# A minibinder against an adrenodoxin-like protein

Target, an adrenodoxin-like protein: MPSVTFILPDGSKKSYEAAEGETLLNLAHRNDPDLLEGACEGSLACSTCHVIVDPKFYDAVEMYNPISDEENDMLDLAFGLTETSRLGCQIKITKDIDGLCLTIPRGTRNISLDKQGND

Starting binder, 68 residues: PPLAGVSVDEVIDIVRARYAGDEPLRRRIKHLGRVMKQQGTFAEIVRAARSPEDAASLMEREILRRLQ

Here is the predicted structure of the unmutated complex.
Amino acid sequence: MPSVTFILPDGSKKSYEAAEGETLLNLAHRNDPDLLEGACEGSLACSTCHVIVDPKFYDAVEMYNPISDEENDMLDLAFGLTETSRLGCQIKITKDIDGLCLTIPRGTRNISLDKQGND
Amino acid sequence: PPLAGVSVDEVIDIVRARYAGDEPLRRRIKHLGRVMKQQGTFAEIVRAARSPEDAASLMEREILRRLQ
Repeated sequence: MPSVTFILPDGSKKSYEAAEGETLLNLAHRNDPDLLEGACEGSLACSTCHVIVDPKFYDAVEMYNPISDEENDMLDLAFGLTETSRLGCQIKITKDIDGLCLTIPRGTRNISLDKQGND
Repeated sequence: PPLAGVSVDEVIDIVRARYAGDEPLRRRIKHLGRVMKQQGTFAEIVRAARSPEDAASLMEREILRRLQ
């Protein structure tokens, strides 16, 4: 089973074994629901599963899970966007990226969805 | 005169047009352009650029530097 290591905001590490083809979001939710919020459950309607992929793994992750324009648009809402940022619901974990390491960002972007023309 | 009203997405699209047929790179350009917007780098490019095409060349140079 492919392994994944999460580096938490406090610097601690948690590692889990993933089922082949399981999304990173699902792995996080079934092992530790506090790792990633994932409010839209992978529907690309939020950025709350934002993860920072270790640069050593980014090209492999991209090769097997090409970022879409829709994911790019949702990532633009994330706080602390980096060159290796992805949404965890869009990464399927396979043996090709076994040992994947990623960082959980410290905070999320605060966006008021109620600011639609009031006033 | 500085460019007025040019968006990061407009400039990204100009850069991406230079890379037809390389879909992985075109997606990477969109992502890095958005990273540069969030970092304030795009605002500096717009302030220095004389046209949308000039802004795209400045963005392209920075993207290629980051990909090394």

The site was an acidic stretch of the target, including D69, D73, D76 and E83, interspersed with Y58, I67, N72, L81 and exposed backbone groups. The binder met it mainly through helix 2, from R27 to Q38, with R66 reaching in from helix 4.

Every structure and binding outcome here was computed rather than measured. Each design was made from, and compared with, the running best, which was initially the starting binder.

## Helix 2 against target Y58 and L81 to E83

In a word, the prediction for R28→Y was worse, and by a wide margin. Binder R28 had rested against target Y58 and hydrogen-bonded to the backbone of E83. The tyrosine variant could not be placed reliably, but a rigid, neutral ring was probably a poor substitute for a long cation on this acidic surface.

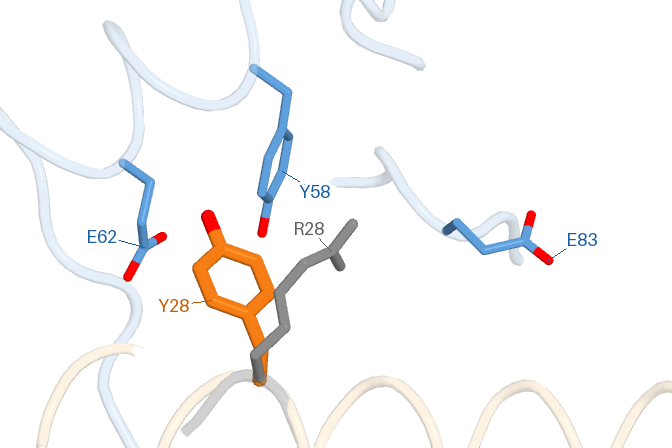
R28→Y laid onto the earlier pose near target Y58, E62 and E83, with the old side chain gray, the new one orange and target residues blue. Here and below, any dashes link polar atoms that lie close in one sampled model; the text counts only contacts that most of the models share.

The V35→H variant's predicted affinity sank far below the running best. Binder V35 had nestled against target L81, T82 and E83. With histidine, no dependable binding arrangement emerged, perhaps because the larger, polar ring did not fit that space.

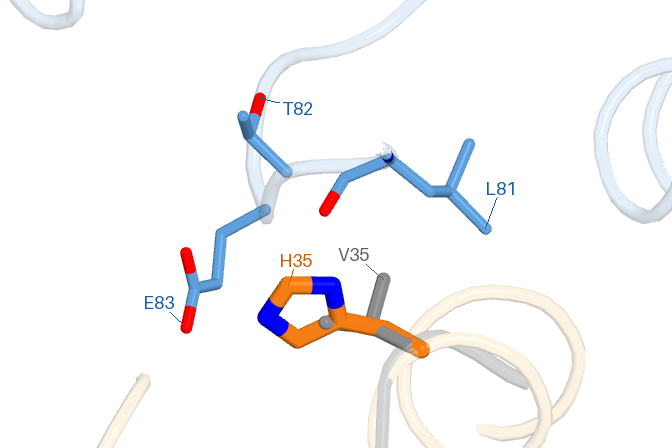
V35→H laid onto the earlier pose beside target L81, T82 and E83.

With V35→A, the binder was predicted to hold the target much less firmly. Its position on the target was again uncertain. Alanine could hardly have crowded target L81 to E83, so valine's branches had probably supplied useful contact there.

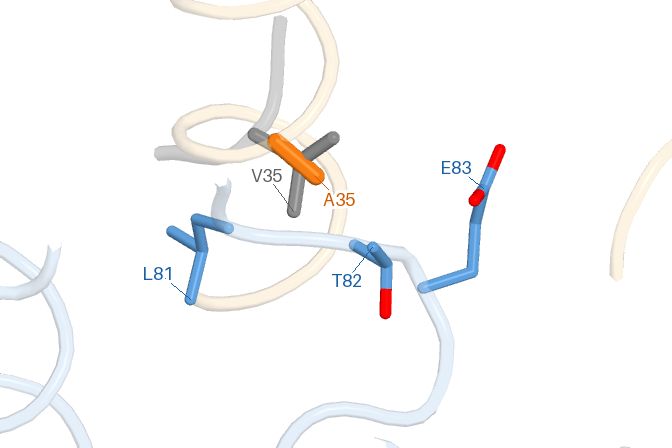
V35→A beside target L81, T82 and E83.

## Helix 4 and the N-terminal loop

The binder was next altered by R66→K, and its predicted grip stayed about as it was. Lysine kept arginine's salt bridge to target E83 and also lay against that residue, suggesting that either cation served. Elsewhere, binder R27 gained contact with target S68, binder Q39 bonded to the backbone of target L81, and binder Q38 lost its bond to target G80. The mutation was not kept.

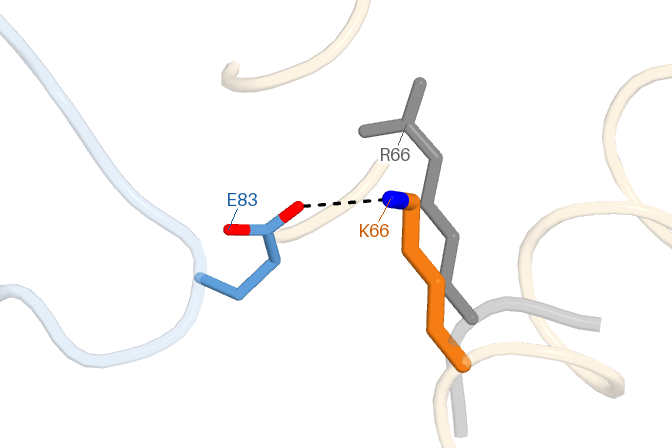
R66→K beside target E83.

With A4→P in place, the binder appeared to match the running best in predicted binding. Neither residue made steady contact with the target from this loop, which probably explained the indifference. A4 stayed.

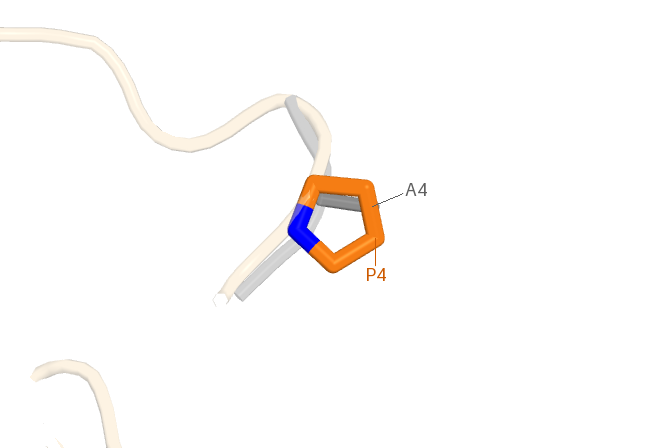
A4→P, with the old binder laid onto the new pose and no target residue close enough to draw.

## Along helix 2, between target Y58 and D76

The L32→W variant was predicted to bind less tightly than the running best. Tryptophan lay against target E83, as leucine had. However, binder H31 lost its bond to that residue's backbone, and binder K37 lost its salt bridge to target D76. The bulky ring may have shifted the helix, at a cost that a new salt bridge from binder R28 to target D59 did not repay.

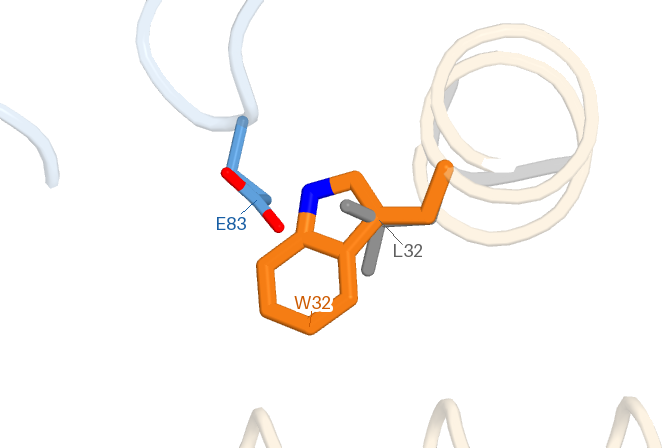
L32→W beside target E83.

Summed up in a word, the forecast for K37→S was worse. Binder K37 had formed a salt bridge with target D76, which short, neutral serine could not replace. That was a plausible cause, though the variant's placement was too uncertain to confirm it.

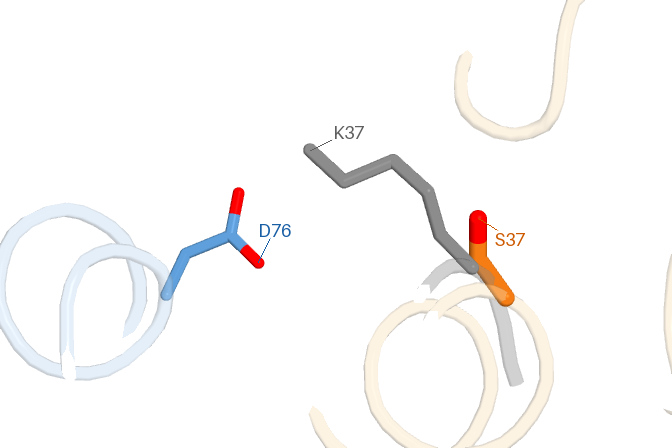
K37→S near target D76.

The R28→Q variant's computed affinity fell below the running best. Glutamine hydrogen-bonded to target Y58, but gave up arginine's close packing there and its bond to the backbone of target E83. Binder V35 also lost touch with target E83. A polar group alone apparently could not do arginine's job.

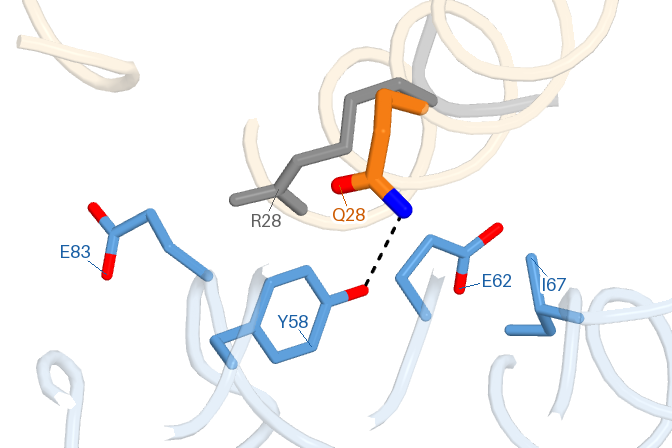
R28→Q among target Y58, E62, I67 and E83.

With Q38→H, the binder held the target more firmly in the prediction. Glutamine had hydrogen-bonded to the backbone of target A78, G80 and L81. Histidine stayed against L81 but bonded instead to target D76, through both its backbone and its side chain. A ring that could both pack and hydrogen-bond seemed to suit this spot, even though binder R27 lost bonds to target I67 and N72. This design became the running best.

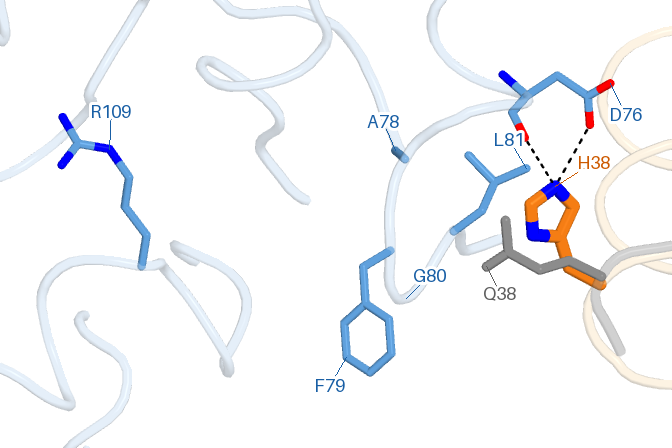
Q38→H near target D76, A78, G80 and L81.

The new running best was altered by R28→K, which loosened its predicted grip. In this background, binder R28 had leaned on target Y58 and formed a salt bridge with target D59, whereas lysine only grazed D59. Charge alone was therefore not enough. Taken with the tyrosine and glutamine results, this suggested a need for arginine's reach and its flat, hydrogen-bonding guanidinium group.

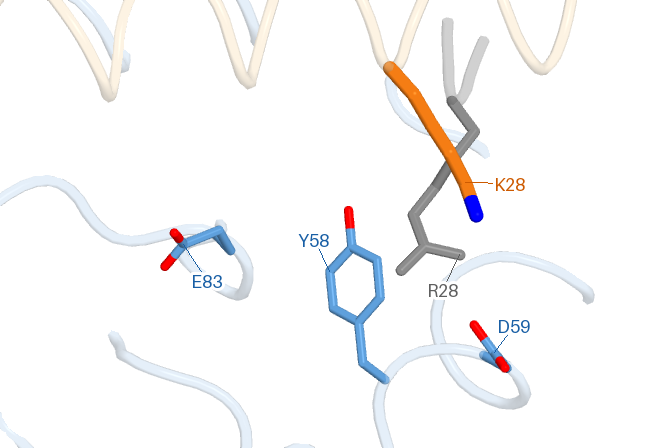
R28→K near target Y58, D59 and E83.

## The C-terminal part of helix 2

With K37→W in place, the binder was predicted to underperform the running best. The salt bridge to target D76 disappeared, and tryptophan settled against target K115 instead. As with serine, losing the positive charge probably mattered, and added bulk did not compensate.

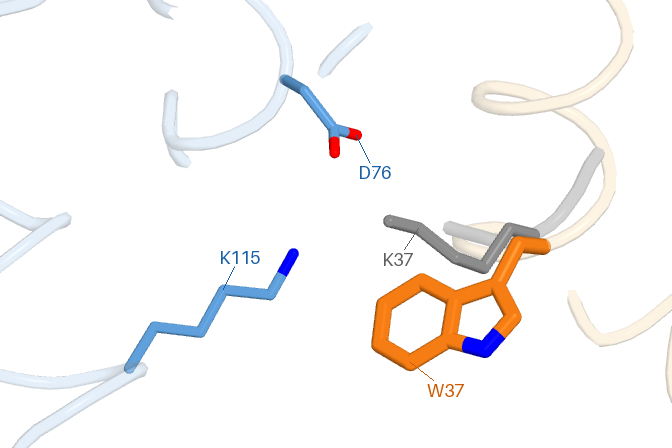
K37→W near target D76 and K115.

The complex with the H38→I variant was predicted to be far weaker than that with the running best. No trustworthy arrangement was found. Isoleucine might have suited target L81, but its side chain could make none of the hydrogen bonds that histidine or glutamine had offered, which was probably the difficulty.

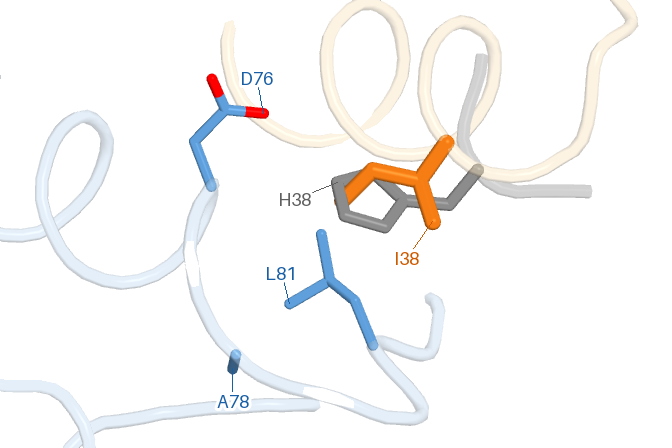
H38→I near target D76, A78 and L81.

If I had to sum up the prediction for V35→Q, it would be much worse. Valine's contacts with target L81, T82 and E83 gave way to an unresolved placement. With histidine, alanine and glutamine all faring badly, the position seemed to need a nonpolar side chain of about valine's size.

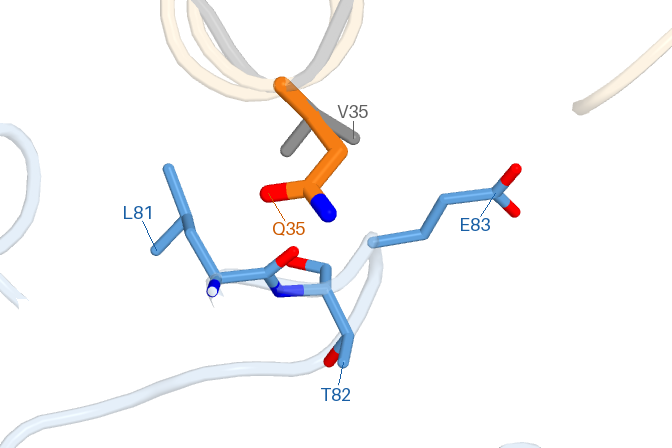
V35→Q laid onto the earlier pose beside target L81, T82 and E83.

## The ends of helix 2, and helix 1

The P24→K variant's predicted affinity rose above the running best. Neither residue touched the target steadily, although binder R28 regained its bond to the backbone of target E83. Local contacts did not explain the gain; extra positive charge near an acidic surface, or a subtle change in the helix, might have contributed. K24 joined H38 in the running best.

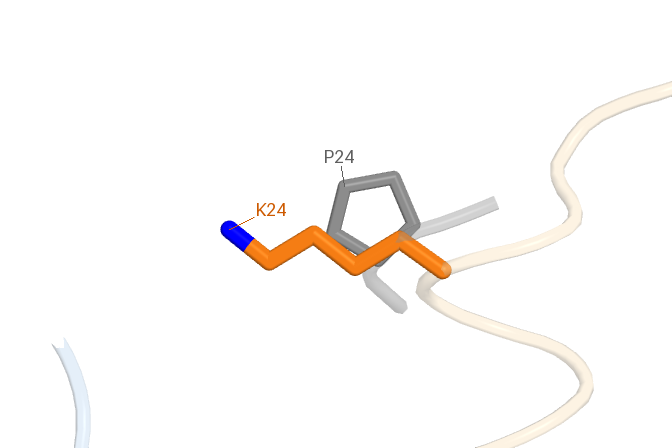
P24→K, with no target residue close enough to draw.

With K37→R, the binder was expected to hold the target about as firmly as before. Arginine preserved the salt bridge to target D76. Set beside serine and tryptophan, this suggested that a long, positive side chain was what counted. K37 was retained.

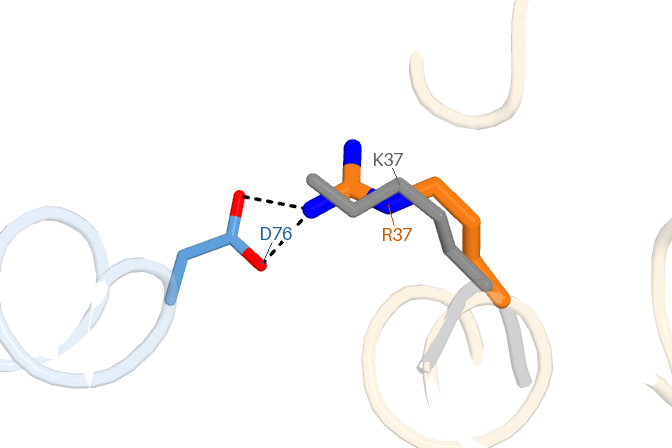
K37→R beside target D76.

The binder was then altered by V15→I, leaving its modelled grip essentially unchanged. Neither side chain on helix 1 made lasting contact with the target. Binder K30 lost its salt bridge to target D69 at no evident cost, and the mutation was not carried forward.

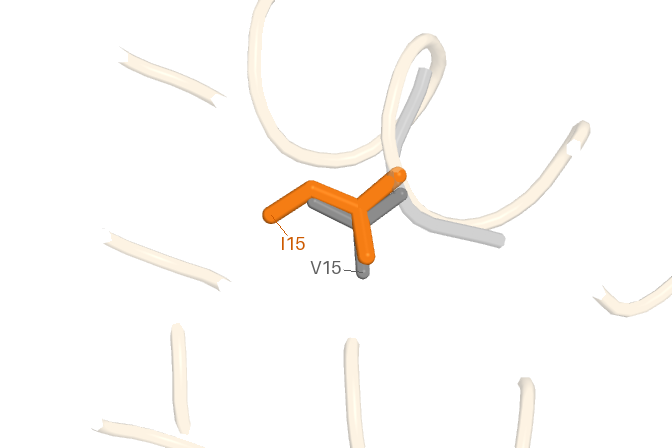
V15→I, with no target residue close enough to draw.

## The middle of helix 2

With H31→Y in place, the binder was predicted to fall far short of the running best. Binder H31 had fitted against target L81 and E83 while hydrogen-bonding to the backbone of T82. The tyrosine variant had no reliable placement. Its longer side chain may have been too large for the space, and it lacked histidine's ring nitrogens for bonding.

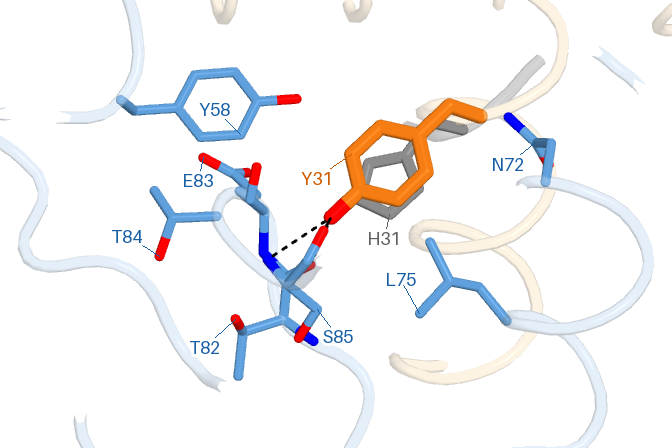
H31→Y among target N72, L75, T82, E83 and S85.

The R34→H variant was predicted to bind far more tightly than the running best. Histidine kept arginine's bond to the backbone of target N72 and its contact with D76, but gave up the salt bridges to D73 and D76. Elsewhere, binder R16 gained a salt bridge to target D69, and binder R28 a hydrogen bond to target Y58. Against that, binder K30 lost its bridge to target D69, binder H31 lost contact with target L81, and binder D9 came close to the like charge of target D73.

These exchanges did not clearly explain so large a gain, though the shorter side chain may have let the binder seat itself better. The mutation was kept.

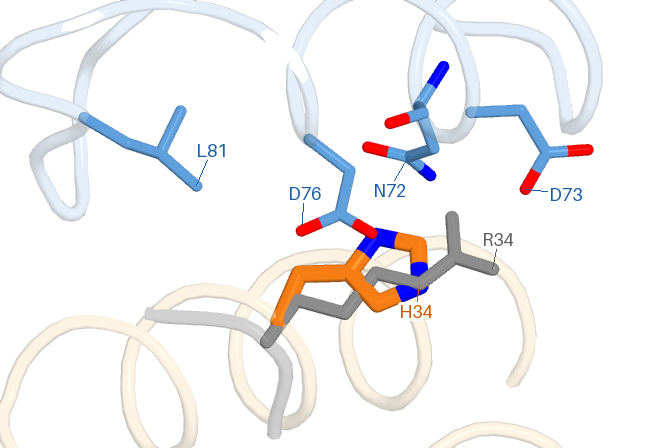
R34→H near target N72, D73, D76 and L81.

## The whole interface

The best design overall carried P24→K/R34→H/Q38→H. It was predicted to bind far better than the starting binder, with a confidently modelled interface.

Final binder: PPLAGVSVDEVIDIVRARYAGDEKLRRRIKHLGHVMKHQGTFAEIVRAARSPEDAASLMEREILRRLQ

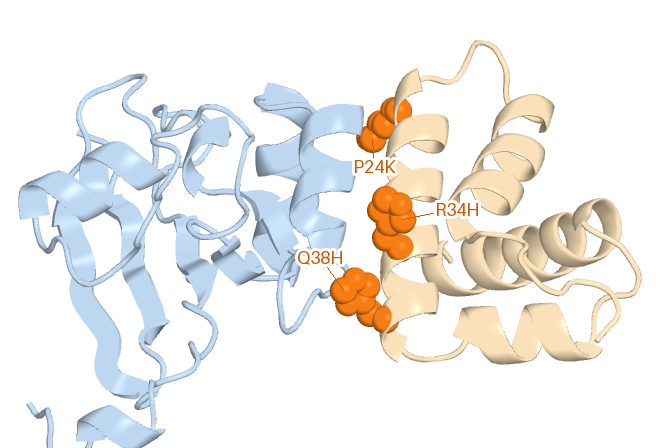
The whole final complex, with the target pale blue, the binder pale orange and the side chains that differ from the start as orange spheres.

## What this target wanted from a binder

The predictions favored an interface carried by helix 2, with closely fitting side chains at its center. Binder V35 supplied a compact nonpolar group against target L81 to E83, and H31 a small, hydrogen-bonding ring near target N72 and T82. Histidine was also preferred at binder positions 34 and 38, where it combined packing with hydrogen bonds around target N72, D76 and L81.

Around that center, the predictions favored positive charge. Binder position 28, by target Y58, did best with arginine, while positions 37 and 66 accepted either lysine or arginine opposite target D76 and E83. Lysine was preferred to proline at binder position 24, despite making no steady contact. Binder R16, R27 and K30 also formed salt bridges in the final model, but were never varied.

The changes to avoid, by these predictions, were larger rings at binder positions 31 and 32, smaller or polar residues at 35, neutral residues at 37, and a purely nonpolar side chain at 38. Even on this acidic target, more salt bridges did not always mean better predicted binding, as histidine's advantage over arginine at position 34 showed.